A nanobody against a single-stranded DNA-binding protein

A phenylalanine on a strand gives this site its one aromatic side chain, amid an arginine, several lysines and smaller residues. The target is a single-stranded DNA-binding protein from the Terrabacteria group, possibly just one domain of it, and the binder is a nanobody. All structures and outcomes here are computed, and none comes from an experiment.

Target: MNKVILIGRTTKDIELKGDETKVANFTLAVIRNVNKEVTDFIPCVAFNHKAEILEKYVKKGNKVAIQGNIQISKYEKDGKTEYNTQVVVDEVFLQ

Starting nanobody: EVQLVESGGGVVQPGGSLRLSCVASRITDPLAFVAWYRQTPGNQRDWLATISYQGDANYADSVKGRFTVSRDNAKNTVYLQMNSLRPEDTALYYCRDPEYDYWGQGTLVTVSS

Predicted starting complex, target first:
Amino acid sequence: MNKVILIGRTTKDIELKGDETKVANFTLAVIRNVNKEVTDFIPCVAFNHKAEILEKYVKKGNKVAIQGNIQISKYEKDGKTEYNTQVVVDEVFLQ
Amino acid sequence: EVQLVESGGGVVQPGGSLRLSCVASRITDPLAFVAWYRQTPGNQRDWLATISYQGDANYADSVKGRFTVSRDNAKNTVYLQMNSLRPEDTALYYCRDPEYDYWGQGTLVTVSS
């Protein structure tokens, strides 16, 4: 099972990209429960209807709740293996 | 690249008040989050507060009720209002962009006993 639940604030207004498949890349700022001095800046991606909802209704700094899954991408850059971790949005819950 | 500059530090008597400012420059949009820290000689920086873009803030227990953070996004400025100051509040005060880990140079607050 690969499931993540996040409640956080967006760090920017959300931009839709793509033509046939709409894509929204965004960052959620999530404050740690037991250590309020630490905020995690979690990269997220949403597709199609979920991306459109986020762009239309979620402004910079707004709270949003999501359910998603963690995906790791591996790629080569300048002869080195690089890893990118992000949360892929499955559901959006507007606040 | 953002540049953060703190100001408003100075000498104040115990029980007094000061307001610090953090001005962010070289950017077009205000920072999504700004944090305040302080540091005494020989010690690591202590977190004091973090404010969101909408003005919601969290505070360290040591300053809750005495310190208030606020912001004016039109001026790209974040404020730290410090009330009921104590000698142990004497420190170098910094603002920080926690998303990209940028720091200001600091402003000195001295609370004379």
């Amino acid at each position: 099972m690969n499931k993540v639940i996040l409640i956080g604030r967006t760090t920017k207004d959300i931009e839709l990209k793509g033509d046939e498949t709409k894509v929204a890349n965004f960052t959620l700022a999530v404050i740690r429960n037991v250590n309020k001095e630490v905020t995690d800046f979690i990269p997220c991606v949403a597709f199609n209807h979920k991306a459109e909802i986020l762009e239309k209704y979620v402004k910079k700094g707004n709270k949003v709740a999501i359910q998603g899954n963690i995906q790791i991408s591996k790629y080569e850059k300048d002869g080195k293996t690089e890893y990118n971790t992000q949360v892929v949005v499955d559901e959006v819950f507007l606040q | 690249e953002v540049q953060l500059v703190e100001s408003g530090g100075g000498v104040v008597q115990p029980g007094g008040s000061l307001r610090l400012s953090c001005v962010a420059s070289r950017i077009t949009d205000p920072l999504a989050f700004v944090a305040w820290y302080r540091q005494t000689p020989g010690n690591q920086r202590d977190w004091l507060a973090t404010i969101s873009y909408q003005g919601d803030a969290n505070y360290a227990d040591s300053v809750k009720g005495r310190f208030t953070v606020s912001r004016d996004n039109a001026k790209n400025t974040v404020y730290l209002q410090m009330n009921s100051l104590r000698p142990e509040d004497t420190a170098l005060y910094y603002c920080r962009d926690p998303e990209y880990d940028y720091w200001g140079q600091g402003t000195l607050v001295t609370v004379s006993s």

Numbering runs sequentially along each chain rather than by an antibody scheme. Substitutions are always in the nanobody, and each mutant is built on and compared with the running best, initially the starting design.

1. What do Y53D and D56E in CDR2 do alongside E99Y in CDR3? The mutant is predicted to bind far worse, with no reliable pose. Originally, Tyr53 rests on the target's Lys60, Asp56 forms a salt bridge with its Arg9, and Glu99 hydrogen-bonds to its Thr11 while touching its Phe41. Glutamate keeps the charge at 56, so the other substitutions look more suspect.

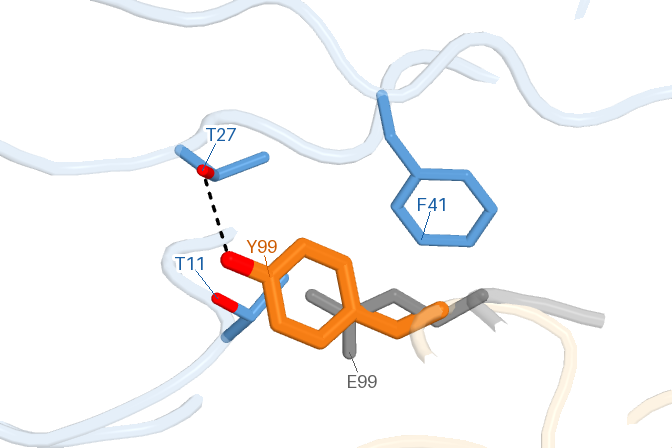
E99Y is shown near the target's Thr11, Thr27 and Phe41, with the old side chain gray, the new one orange and target residues blue. Only one of the repeated predictions is pictured each time, with dashes for its possible hydrogen bonds; some don't hold up in repeat predictions, and the text doesn't count them.

2. How does L31I in CDR1 fare with Q54G and N58D in CDR2? Predicted binding is much worse, and the placement becomes uncertain. Leu31 has no lasting contact to lose, but Gln54 hydrogen-bonds to the backbone of the target's Lys60 and covers its Gly61, while Asn58 meets its Lys36. Removing the side chain at 54 may cost packing and loosen the loop.

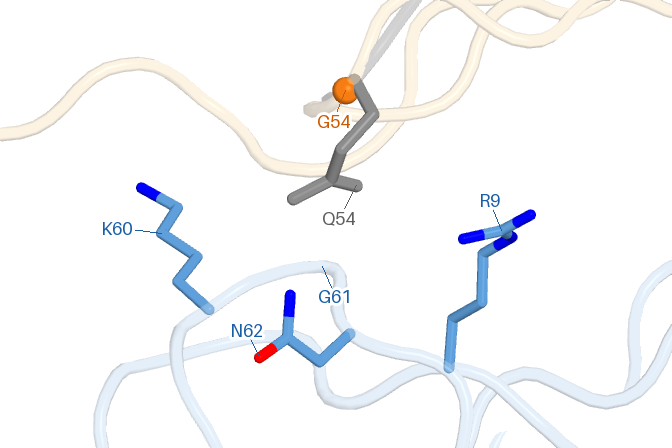
Q54G is shown with the target's Arg9, Lys60, Gly61 and Asn62.

3. What about S52L and Y53E, neighbors in CDR2? This pair is predicted to bind far worse, without a dependable pose. Ser52 lies against the target's Arg9, where leucine may be too bulky. Glutamate complements the charge of the target's Lys60 but lacks the broad ring that Tyr53 lays against it.

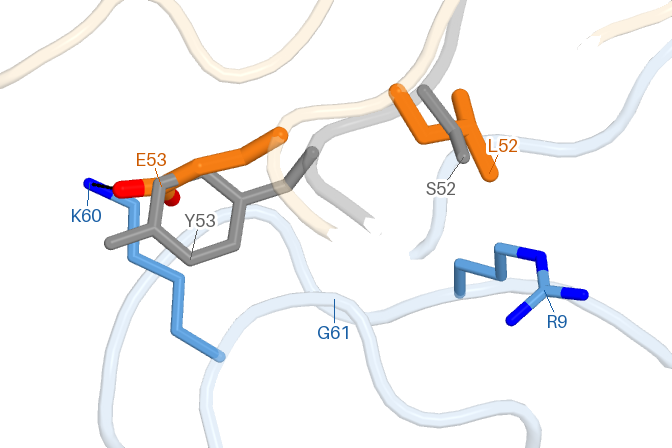
Y53E and S52L appear beside the target's Arg9, Lys60 and Gly61.

4. What follows from P30Q in CDR1 and Y100Q in CDR3? Predicted binding falls sharply, and no clear pose emerges. Tyr100 only grazes the target's Lys12, whereas the backbone of Pro30 hydrogen-bonds to its Lys60. Glutamine has the same backbone carbonyl, so proline's stiffness may be what is missed.

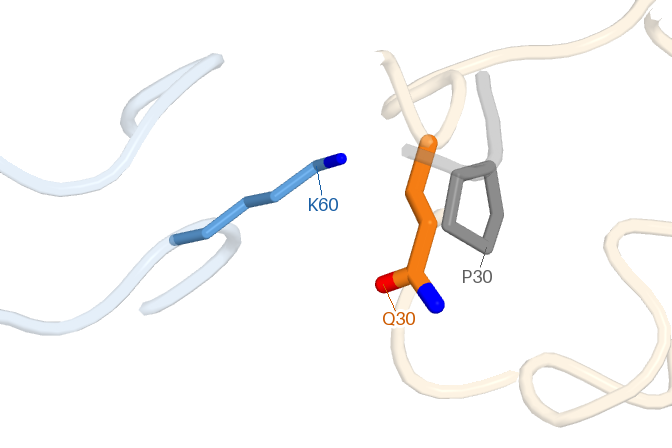
P30Q is drawn with the target's Lys60.

5. How do N58L in CDR2 and E99W in CDR3 perform? They are predicted to bind much worse, leaving the pose unresolved. Leucine removes a polar group beside the target's Lys36. Tryptophan might stack on the target's Phe41, but it replaces the carboxylate suited to hydrogen bonding with its Thr11.

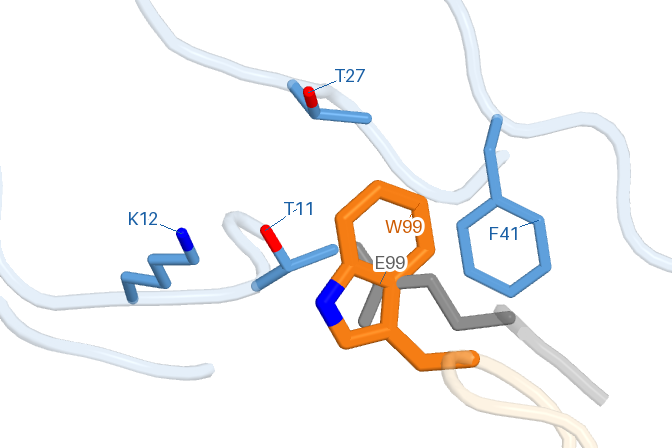
E99W is shown among the target's Thr11, Lys12, Thr27 and Phe41.

6. What happens with S52T and Q54N in CDR2? The mutant is predicted to bind better and becomes the running best. Thr52 stays against the target's Arg9, and the shorter Asn54 moves the hydrogen bond from the backbone of the target's Lys60 to that of Gly61. Tyr53 now also reaches the target's Gly61, while Phe33 leaves its Arg9. A closer fit around the glycine may explain the gain.

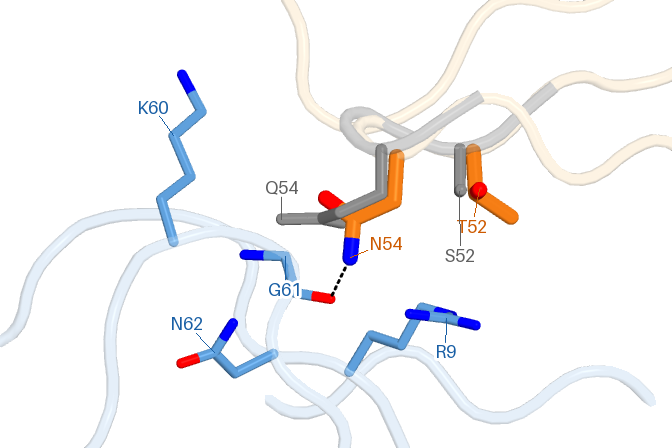
Q54N and S52T appear with the target's Arg9, Lys60, Gly61 and Asn62.

7. What comes of F33R in CDR1 with E99Y in CDR3? Far worse binding is predicted, with no trustworthy pose. Phe33 sits on the target's Ala29 and Phe41, a nonpolar patch that probably suits arginine poorly, especially with the target's Arg9 nearby. Glu99's carboxylate disappears too.

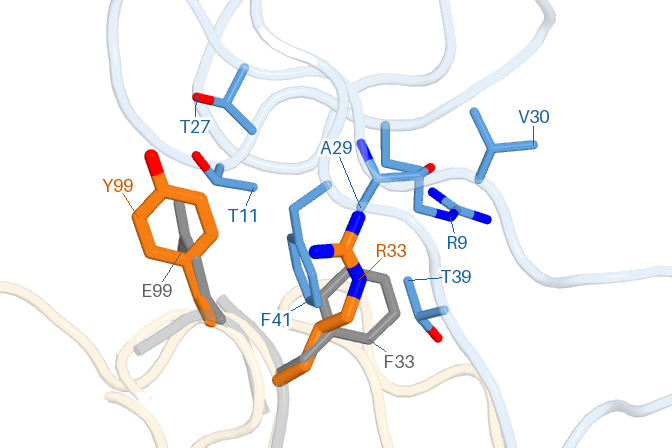
E99Y and F33R are overlaid on the earlier design's pose, near the target's Arg9, Thr11, Ala29 and Phe41.

8. And F33G in CDR1 with Y53F in CDR2? The mutant is predicted to bind much worse and has no convincing placement. Position 53 keeps a ring of the kind that covers the target's Lys60 and Gly61, losing only a hydroxyl. Stripping Phe33 away from the target's Ala29 and Phe41 seems the likelier cause.

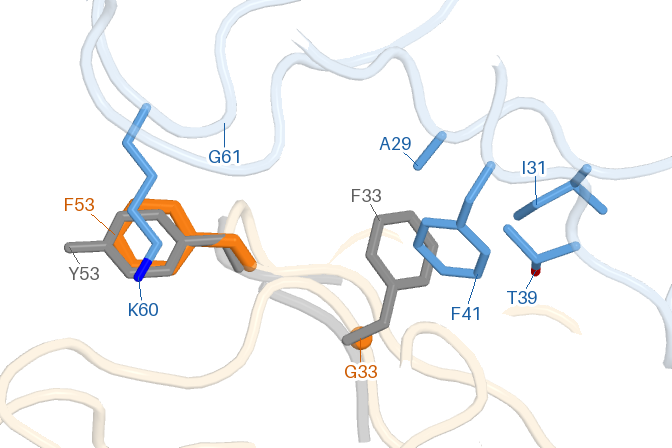
Y53F and F33G are shown with target residues including Ala29, Phe41, Lys60 and Gly61.

9. What is the effect of D56N in CDR2 and E99L in CDR3? Predicted binding worsens greatly, and the pose is uncertain. Asparagine cannot keep Asp56's salt bridge with the target's Arg9, and leucine's side chain cannot hydrogen-bond to its Thr11. Either loss could matter.

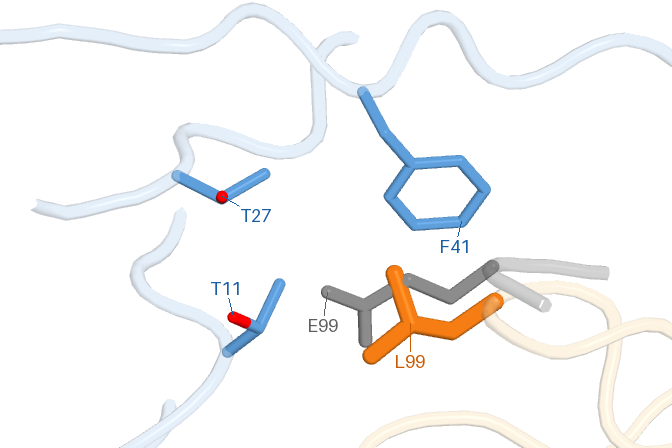
E99L is drawn beside the target's Thr11, Thr27 and Phe41.

10. How does D56E in CDR2 combine with P98E in CDR3? Together they are predicted to bind far worse, with no firm pose. Glutamate at 56 could still pair with the target's Arg9. At 98, however, it puts a flexible, charged chain where proline's ring lies against the target's Phe41, probably a poor exchange.

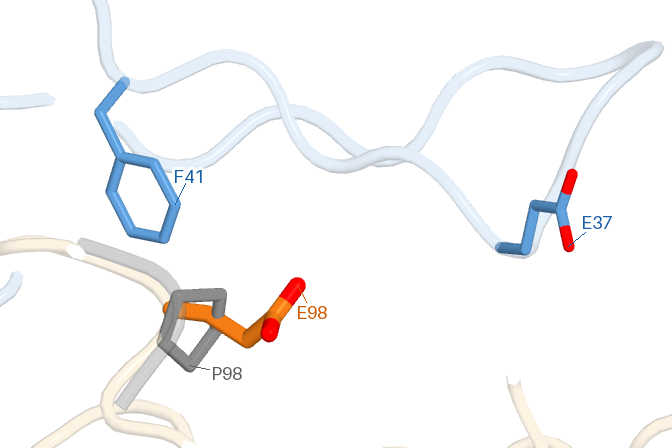
P98E appears with the target's Glu37 and Phe41.

11. What do D29E, T52S and E99G do, one in each CDR? The prediction is much worse binding, without a credible pose. Asp29 only brushes the target's Lys60, and serine at 52 already sits against its Arg9 in the starting design. Suspicion falls on Gly99, which has no side chain for the target's Thr11 or Phe41.

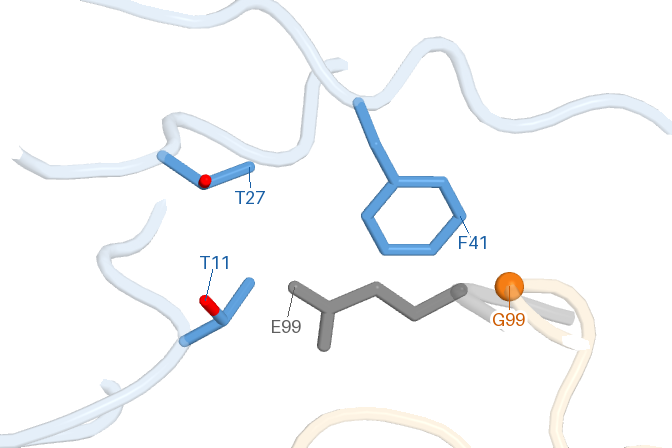
E99G is placed on the earlier design's pose, beside the target's Thr11, Thr27 and Phe41.

12. What if P30G in CDR1 joins P98G in CDR3? This mutant is predicted to bind far worse, and its position is unclear. Pro30's backbone bonds to the target's Lys60, and Pro98 leans on its Phe41. Glycines remove the rings and may leave both loops too flexible.

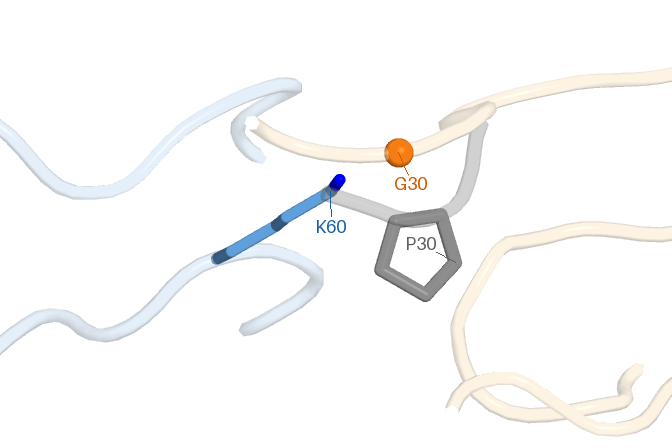
P30G is shown next to the target's Lys60.

13. How do F33M, T52D and E99L fare across the three CDRs? Binding is predicted to be much worse, with no reliable pose. Methionine lacks the flat face that Phe33 offers the target's Ala29 and Phe41, and leucine gives up Glu99's hydrogen bond to its Thr11. Any attraction between Asp52 and the target's Arg9 apparently cannot compensate.

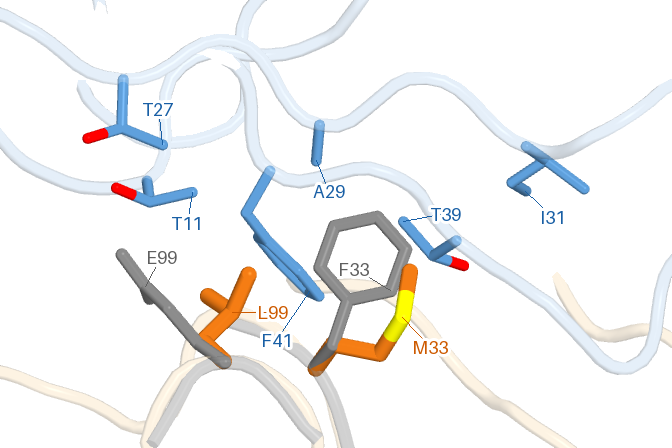
E99L and F33M are superposed on the earlier design's pose, near the target's Thr11, Ala29, Ile31 and Phe41.

14. What results from A32Q in CDR1 and E99M in CDR3? Predicted binding is far worse, and the pose is in doubt. Ala32 and Glu99 both touch the target's Thr11. Glutamine may crowd that spot, while methionine offers glutamate's reach without its carboxylate.

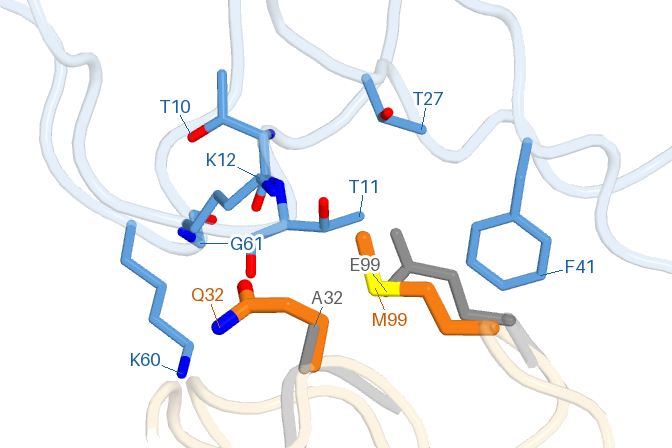
E99M and A32Q are laid onto the earlier design's pose, near the target's Thr11, Lys12, Phe41 and Lys60.

15. What about L31P in CDR1 with N54L and D56E in CDR2? The mutant is predicted to bind better and takes over as the running best. Pro31 gives up a faint touch on the target's Lys60, Leu54 covers its Gly61 without the former hydrogen bond, and Glu56 preserves the salt bridge with its Arg9. The contacts do not explain the gain, though proline might stiffen CDR1. D56E is evidently tolerated, which points to its partners in mutants 1 and 10.

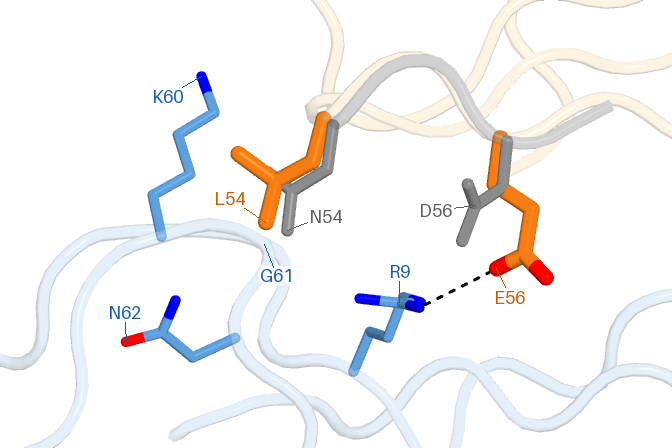
N54L and D56E appear with the target's Arg9, Lys60, Gly61 and Asn62.

16. What do T52A and Y53W in CDR2 bring? Better binding is predicted, and both carry forward into the running best. Ala52 only skims the target's Arg9, while Trp53 keeps tyrosine's contacts with its Lys60 and Gly61. Phe33 loses contact with the target's Ile31 and Thr39. The larger ring may cover the lysine and glycine more fully, though its effect is not separated from alanine's.

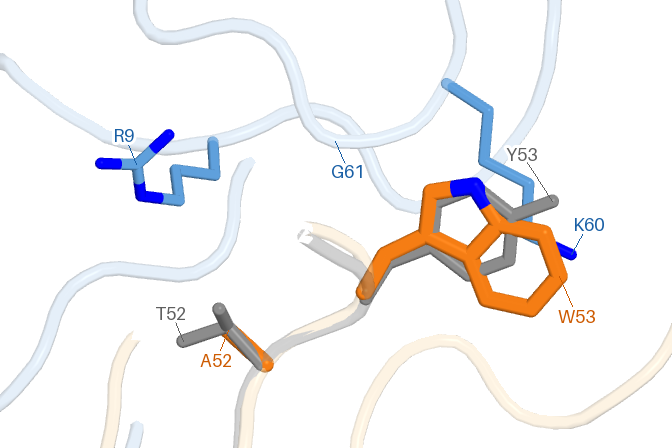
Y53W and T52A are drawn with the target's Arg9, Lys60 and Gly61.

17. How do P30K and A32G in CDR1 work with A52L in CDR2? They are predicted to bind far worse. Lys30 retains the backbone hydrogen bond to the target's Lys60, but Gly32 merely grazes its Thr11 and Lys60, and Leu52 only brushes its Arg9 and Ile31. Asp29's salt bridge switches from the target's Lys60 to its Lys12. A looser CDR1, with a new positive charge near the target's lysines, may be responsible.

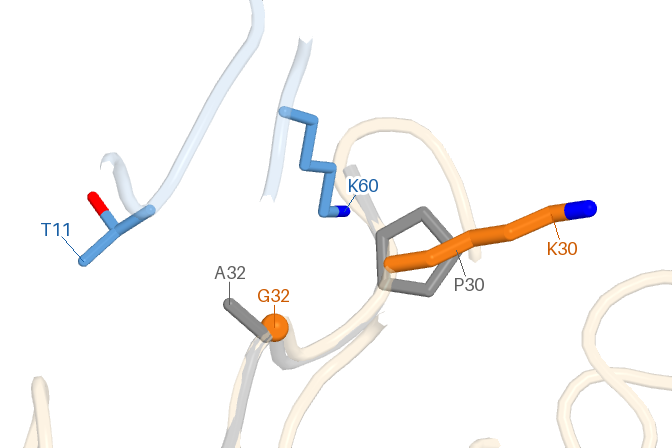
A32G and P30K are shown beside the target's Thr11 and Lys60.

The overall best is mutant 16, which differs from the start by L31P, S52A, Y53W, Q54L and D56E. It is predicted to bind far better than the starting design, with a confidently modelled interface.

Final nanobody: EVQLVESGGGVVQPGGSLRLSCVASRITDPPAFVAWYRQTPGNQRDWLATIAWLGEANYADSVKGRFTVSRDNAKNTVYLQMNSLRPEDTALYYCRDPEYDYWGQGTLVTVSS

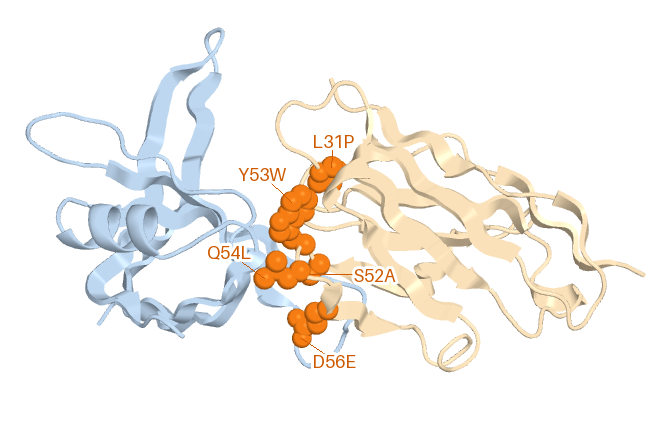
The final complex has the target in pale blue and the nanobody in pale orange, with side chains that differ from the start as orange spheres.

What does this target want from a binder? The predictions favor nonpolar rings against its Phe41, supplied by Phe33 and Pro98, and small Ala32 beside Glu99 at its Thr11. Around the target's Lys60 and Gly61, they favor Asp29 for a salt bridge, rigid Pro30, a large aromatic at 53 and a side chain at 54 that packs, with hydrogen bonding optional. Its Arg9 suits an acid at 56 and a small, uncharged residue at 52. The nanobody's Trp47 and Asn58 meet the target's Lys36, although framework Lys64 leaves a like charge close by.

The predictions discourage replacing Glu99, Phe33, Pro30 or Pro98, putting leucine at 52 or an acid at 53, and introducing glycine at contact positions. Every mutant carries several substitutions, so these preferences for individual positions remain inferences.